Client: The target is a DUF2543 domain-containing protein from Photobacterium.

Target sequence: MDSSEFKSVKREISGTVNDIFDDFEESNSRLPTMEEFQVIIADAASHYLGPIDQNAVDGINANLERQRIREKLLWDAAAEQEVAIRKRRDNDG

Starting binder: NNSRGLLIAVLLAGIKIILNALFLGALMGKKLKKKILKKAKKKMRKMVKENLGDKDAKLIIDIVEDLTDMIEENGDKFDKMKKAEAKEIKKEQ

Backbone model:
């Protein structure tokens, strides 16, 4: 995608998101939830970028979950090491 | 060169990261909102770069950050959205 097309797509999606949001509010007499707003963004983006690839969505979500789990394990291991260091310091003191 | 379906999937994942941060930030107050959003933007950029080539990653990051700016600039509208969602969660308890 060239620079000119890039700027056009970016502007069109942002404007379309705002328009669909306003239409949602008028039609439903309430604001969308965060989940509904994500659907609004998907609808706007798919209009200019093409259809959503659900396999790609599932793959990205799986990768993010694996990263979250790995980061939690690393954080937990570091926290356990810090507790052990403090116990050694306290006992020596 | 990535498929258009992958671009949309990465865009939506990026938006989810940002919206979760804005929702959490709204609940935790102004001082922590800025820090939470900064961390979320960093996480979003890392995720996008891990899934896309440099040119496509720049496009998606720019779109996500423009949508974030739009949300922040229209703060009253989107703050109402966040408060309505929080109220709905309370009712279901």
């Amino acid at each position: 995608m060239d620079s000119s097309e890039f700027k056009s797509v970016k502007r069109e999606i942002s404007g379309t998101v705002n328009d669909i949001f306003d239409d949602f509010e008028e039609s439903n007499s309430r604001l969308p939830t965060m989940e509904e707003f994500q659907v609004i963004i998907a609808d706007a983006a798919s209009h200019y970028l093409g259809p959503i690839d659900q396999n790609a969505v599932d793959g990205i979500n799986a990768n993010l979950e694996r990263q979250r789990i790995r980061e939690k394990l690393l954080w937990d291991a570091a926290a356990e090491q810090e507790v052990a260091i403090r116990k050694r310091r306290d006992n020596d003191g | 060169n990535n498929s258009r379906g992958l671009l949309i999937a990465v865009l939506l994942a990026g938006i989810k990261i940002i919206l979760n941060a804005l929702f959490l930030g709204a609940l935790m107050g102004k001082k922590l909102k800025k820090k939470i959003l900064k961390k979320a933007k960093k996480k979003m950029r890392k995720m996008v770069k891990e899934n896309l080539g440099d040119k496509d990653a720049k496009l998606i990051i720019d779109i996500v950050e423009d949508l974030t700016d739009m949300i922040e600039e229209n703060g009253d509208k989107f703050d109402k959205m966040k408060k309505a969602e929080a109220k709905e969660i309370k009712k279901e308890q």

Consultant: Every structure and binding call here comes from prediction, not from measurement.

Client: What does Leu59→Ile do in the binder?

Consultant: By the model, it is about as likely to bind, so the starting design stays as the template, the best design so far. Leu59, in helix 3, touches the target's Met1 and Phe6; its isomer isoleucine keeps only Phe6.

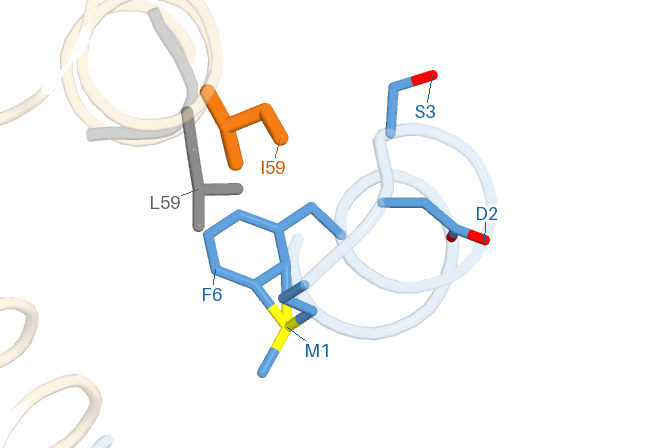
Leu59→Ile beside target Met1 and Phe6, with the old side chain gray, the new one orange and target residues blue. The close-ups each come from a single predicted structure, whose polar contacts are dashed; the text counts only contacts that most of the models share.

Client: And Leu59→Tyr?

Consultant: That variant is more likely to bind, by the model, and becomes the template. Tyrosine also keeps only the target's Phe6, but its ring may suit that aromatic neighbor better than leucine or isoleucine does. Nearby, binder Ile63 gains contact with Phe6, and binder Asp62 forms a salt bridge with target Lys10.

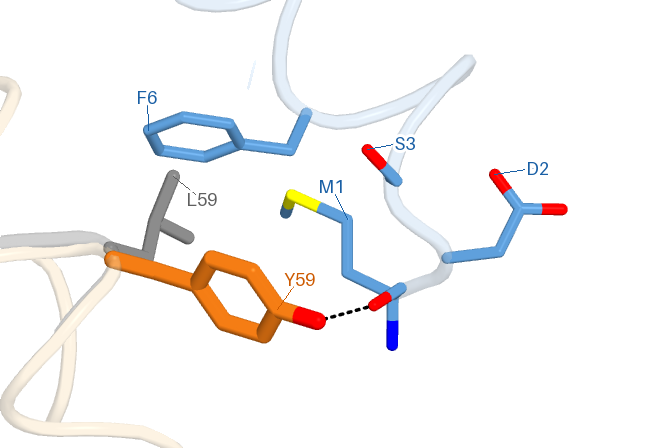
Leu59→Tyr beside target Met1 and Phe6.

Client: What about Ile15→Met?

Consultant: The predicted chance of binding holds level, and the template stays. Either hydrophobic side chain rests against the target's Ile41 from helix 1.

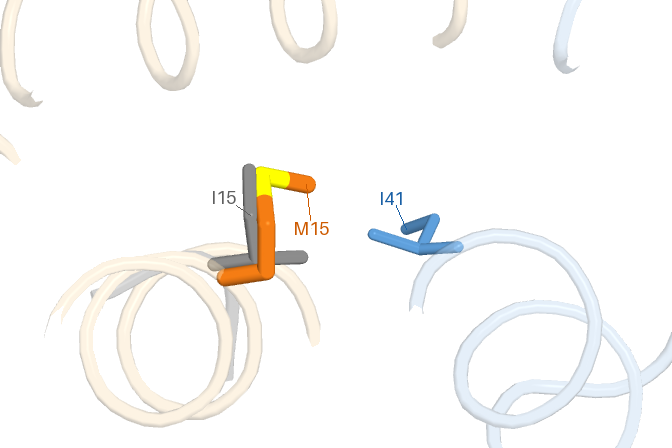
Ile15→Met beside target Ile41.

Client: How does Arg4→Glu fare?

Consultant: The model makes it less likely to bind, so arginine stays. In the template, this helix 1 residue pairs with the target's Glu5 and lies against its Leu49. Glutamate only grazes the target's Leu49 to Pro51, and the bridge from binder Asp62 to target Lys10 also goes. Reversing the charge near an acidic partner is the probable cause.

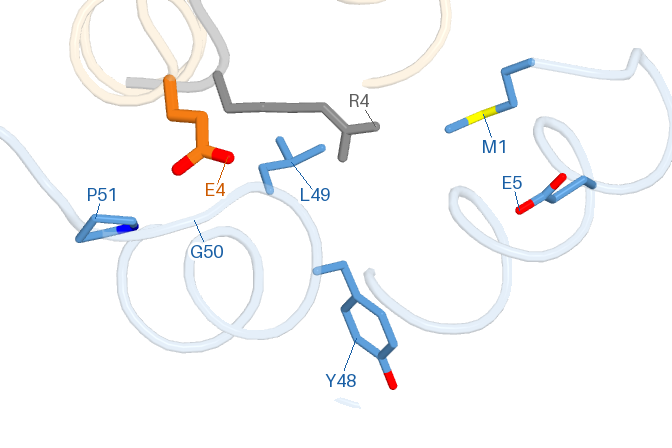
Arg4→Glu near target Glu5, Leu49, Gly50 and Pro51.

Client: What comes of Ala9→Glu/Glu50→Met?

Consultant: It is far less likely to bind, by the model, and is dropped. Ala9 in helix 1 sits against the target's Ala56 and Val57, while Glu50 in helix 2 has no stable partner. The variant cannot be placed reliably on the target. A larger, charged group on that nonpolar patch is a plausible culprit, but the swaps are not separated.

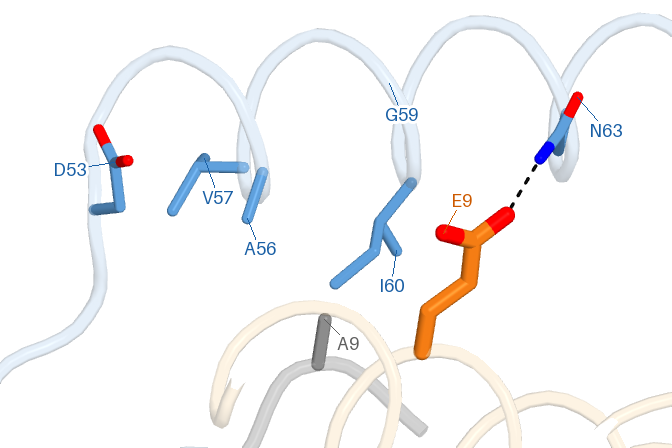
Ala9→Glu near target Ala56, Val57 and Ile60.

Client: And Met47→Val/Asp66→Asn?

Consultant: Binding is predicted to be about as likely, so neither is kept. In helix 2, Val47 settles against the target's Leu64, which methionine only brushes. In helix 3, Asn66 loses aspartate's salt bridge to target Lys10 but hydrogen-bonds to target Ser14. These changes may offset each other.

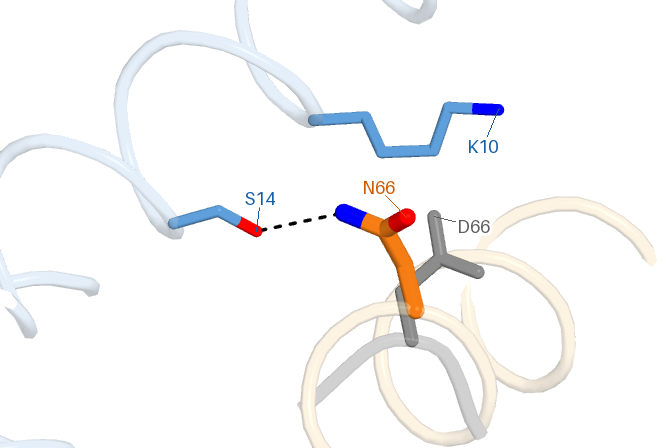
Asp66→Asn beside target Lys10 and Ser14.

Client: What happens with Ile8→Val/Glu88→Lys?

Consultant: By the model, this pair is more likely to bind, and both swaps enter the template. In helix 1, Ile8 touches the target's Leu49, Gly50 and Ile52; the smaller valine trades Gly50 for Ala45. Position 88, in helix 4, makes no lasting contact either way. Valine may fit more snugly, or lysine's charge may suit this acidic target, so neither gets sole credit.

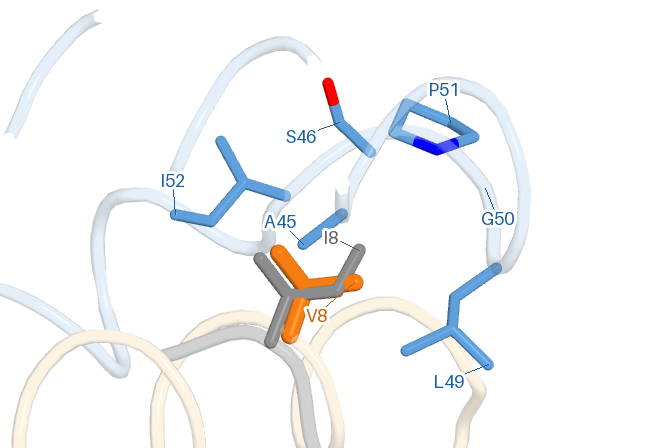
Ile8→Val among target Ala45, Leu49, Gly50 and Ile52.

Client: How about Leu19→Pro/Lys77→Glu?

Consultant: That one is less likely to bind, by the model, and is set aside. Leu19 in helix 1 reaches the target's Met34, Phe37 and Gln38; proline keeps only Met34 and may strain the helix. Lys77 in helix 4 lies along target Phe21 and pairs with target Asp22, whereas glutamate gives up both for target Leu31. Either swap could be responsible.

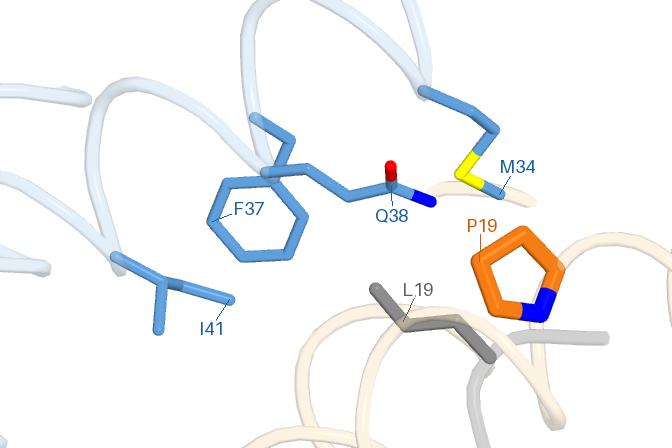
Leu19→Pro beside target Met34, Phe37 and Gln38.

Client: What does Val8→Arg do?

Consultant: The model finds it far less likely to bind, so valine stays. Arginine retains the target's Leu49 and Ile52, exchanges Ala45 for Ser46, and hydrogen-bonds to the backbone of target Gly50. That bond presumably cannot repay the cost of fitting a long, charged side chain into a mostly nonpolar site.

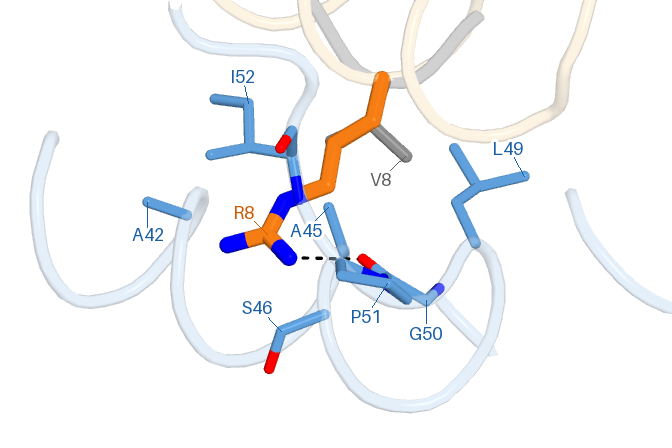
Val8→Arg among target Ser46, Leu49, Gly50 and Ile52.

Client: And Phe23→Tyr?

Consultant: The modelled likelihood of binding hardly moves, and the template stands. Both rings lean on the target's Met34 from helix 1. Tyrosine adds a hydrogen bond to that residue's backbone, which may merely replace one with water.

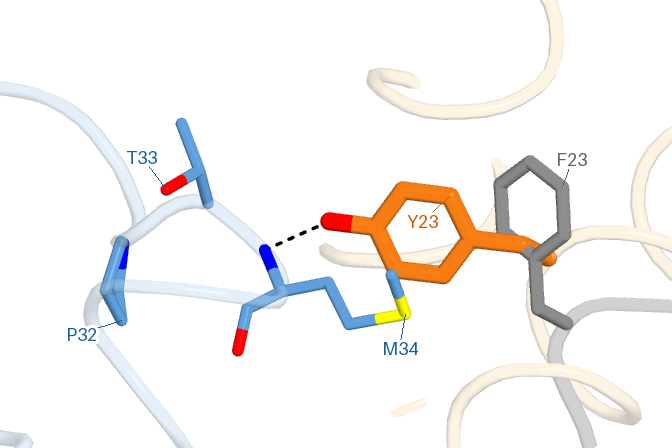
Phe23→Tyr beside target Pro32, Thr33 and Met34.

Client: What about Ile15→Met/Asp66→Glu?

Consultant: It is about as likely to bind, by the model, and is not adopted. Met15 again keeps the contact with target Ile41. In this template Asp66 touches the target's Lys10 and hydrogen-bonds to its Ser14; the longer glutamate keeps that bond and makes a salt bridge with Lys10, to no evident benefit.

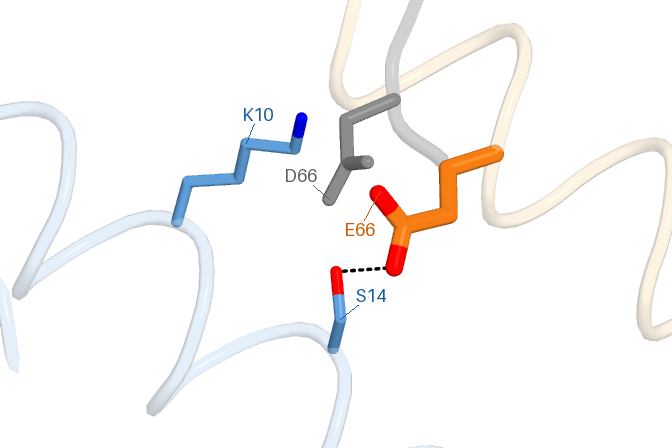
Asp66→Glu beside target Lys10 and Ser14.

Client: How does Leu67→Glu come out?

Consultant: About even in predicted likelihood of binding, so leucine remains. From helix 3 it rests on the target's Ser14 and Val17, while glutamate only skims them and the target's Phe37 and Ile41. The contacts do not explain why losing that packing costs so little.

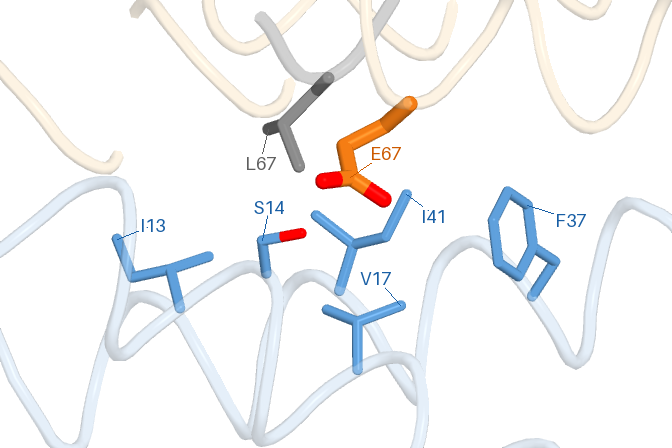
Leu67→Glu near target Ser14, Val17, Phe37 and Ile41.

Client: And Ala9→Ile/Ile71→Trp?

Consultant: By the model, it is far less likely to bind, and the template is unchanged. Ile9 adds the target's Ile52 and Ile60 to alanine's partners. Trp71, in helix 3, keeps the target's Phe37 and adds its Val17 and Ile41. The extra contacts may reflect crowding, at either position or both.

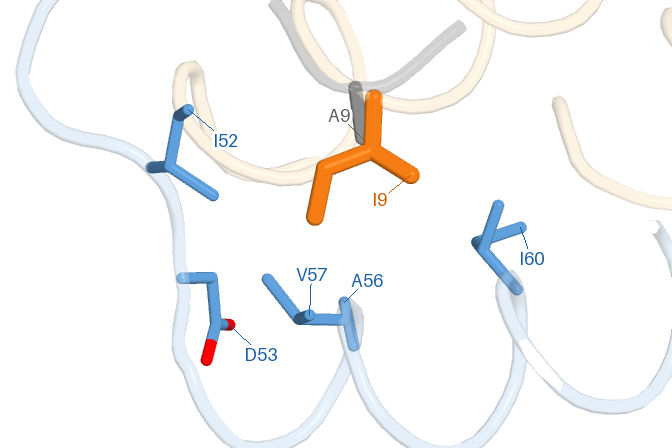
Ala9→Ile among target Ile52, Ala56, Val57 and Ile60.

Client: What follows from Ile17→Met/Glu85→Met?

Consultant: The model rates binding about equally likely, so neither carries forward. Ile17 in helix 1 touches target Leu64, and Glu85 in helix 4 grazes target Thr33 and Met34. Neither methionine holds a contact, which suggests that those interactions contribute little.

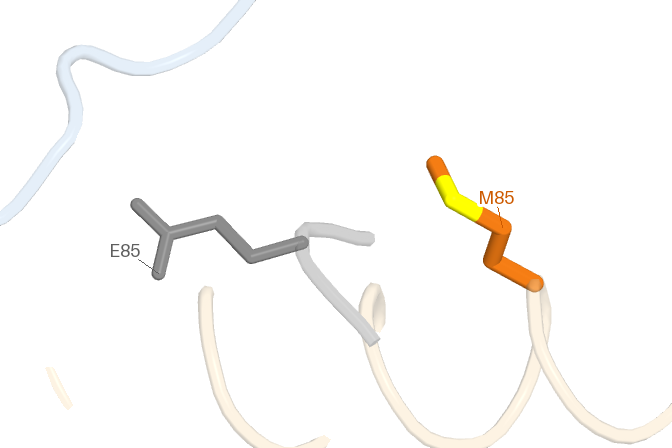
Glu85→Met with the old binder laid onto the new pose, and no target residue close enough to draw.

Client: What about Ala9→Tyr/Met81→Ile?

Consultant: This variant is far less likely to bind, by the model, and is discarded. Tyr9 spreads beyond alanine's patch to the target's Ile52, Ile60 and Asn61, and hydrogen-bonds to its Asn61 and the backbone of Val57. In helix 4, position 81 shifts from target Leu31 and Thr33 to Phe21 and Met34. Every variant enlarging binder Ala9 falls sharply, which suggests limited room there, although each carries another swap.

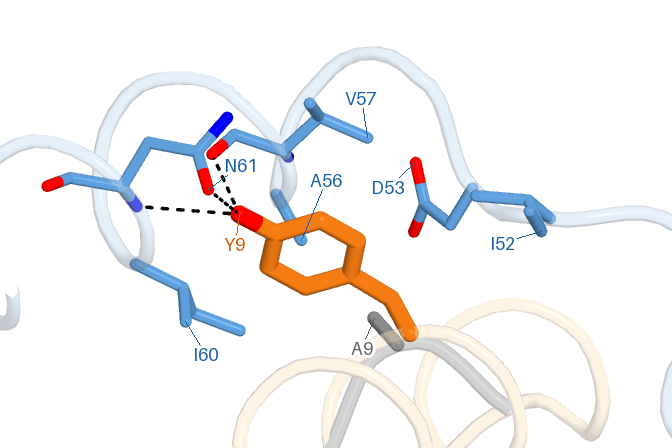
Ala9→Tyr among target Ala56, Val57, Ile60 and Asn61.

Client: And Ile63→Asn/Asp66→Ser?

Consultant: Its predicted chance of binding is much the same, and the template holds. In helix 3, Asn63 keeps the target's Phe6 but loses its Lys10, while Ser66 hydrogen-bonds to Lys10 instead of target Ser14. This stretch seems to tolerate small polar side chains.

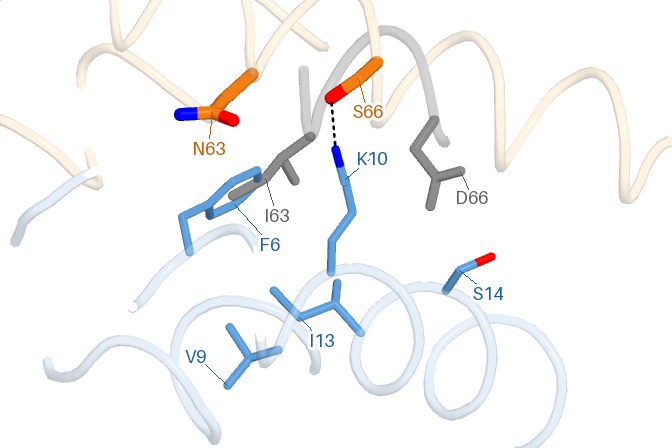
Ile63→Asn/Asp66→Ser beside target Phe6, Lys10 and Ser14.

Client: What does Leu32→Glu do?

Consultant: It leaves the design about as likely to bind, by the model, and is not kept. Neither side chain at this helix 2 position steadily engages the target.

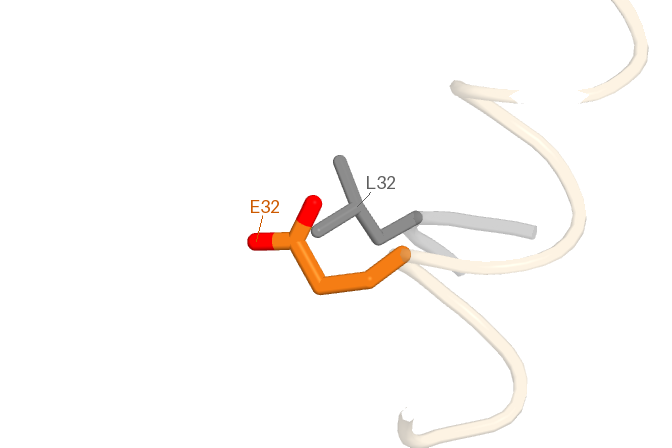
Leu32→Glu, with no target residue close enough to draw.

Client: How about Lys82→Phe?

Consultant: The model calls it more likely to bind, making it the template. Lys82 in helix 4 has no settled contact, whereas phenylalanine lies against the target's Met34. Aromatic rings pair well with methionine, which probably explains the gain. Binder Leu19 loses its own contact with Met34, and binder Lys77 gains a hydrogen bond to target Asn18.

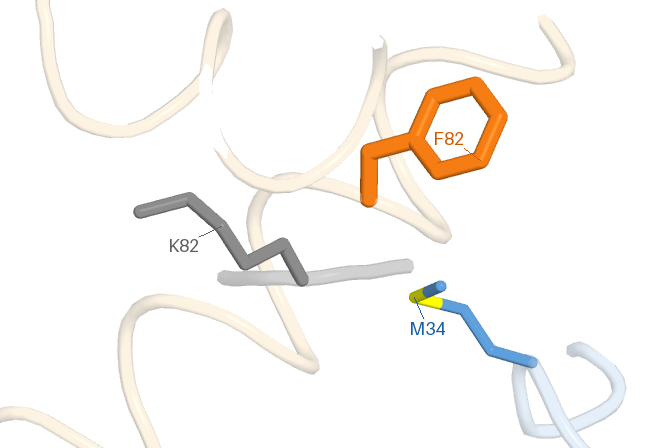
Lys82→Phe beside target Met34.

Client: And Gly5→Pro?

Consultant: It is less likely to bind, by the model, so glycine stays. Gly5 in helix 1 forms a backbone-to-backbone hydrogen bond with the target's Asp53. Proline touches the target's Pro51 and Asp53 but loses that bond, plausibly because it has no backbone NH to donate. Neighboring binder Arg4 also loses its salt bridge to target Glu5.

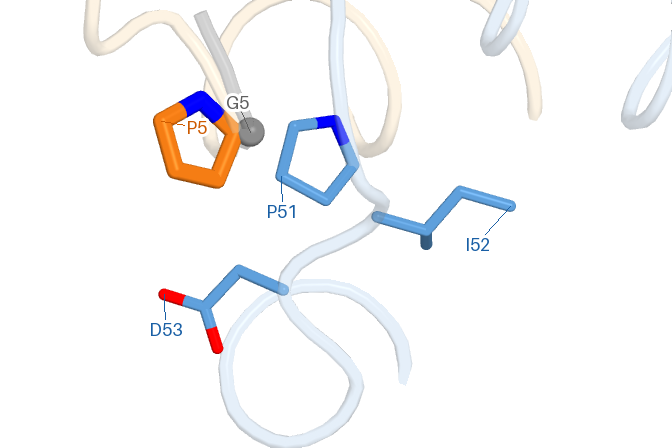
Gly5→Pro beside target Pro51, Ile52 and Asp53.

Client: Which design is best overall?

Consultant: The one carrying Ile8→Val/Leu59→Tyr/Lys82→Phe/Glu88→Lys. By the model, it is far more likely to bind than the starting design.

Its sequence: NNSRGLLVAVLLAGIKIILNALFLGALMGKKLKKKILKKAKKKMRKMVKENLGDKDAKYIIDIVEDLTDMIEENGDKFDKMFKAEAKKIKKEQ

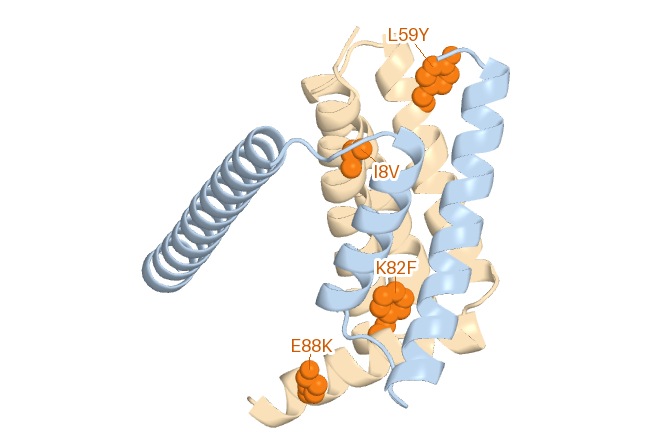
The final complex, with the target pale blue, the binder pale orange and side chains that differ from the start as orange spheres.

Client: What does this target want from a binder?

Consultant: The predictions favor a largely hydrophobic face built from binder helices 1, 3 and 4. On helix 1, they favor Arg4 opposite target Glu5, Gly5 for the backbone bond to target Asp53, a compact nonpolar residue at 8, and alanine at 9 against target Ala56 and Val57. On helices 3 and 4, they favor aromatic rings at 59 and 82, against target Phe6 and Met34 respectively. Binder Leu19 on target Phe37 and binder Lys77 near target Asp22 look worth keeping, though they change only together. Binder Phe78 and Met81 cover target Phe21 and Phe37, but no variant isolates their roles.

Binder positions 15, 23, 63, 66 and 67 appear tolerant of the swaps tried. The predictions disfavor glutamate at 4, proline at 5, arginine at 8 and, judging from paired swaps, bulk at 9, even where the new side chain adds contacts or hydrogen bonds.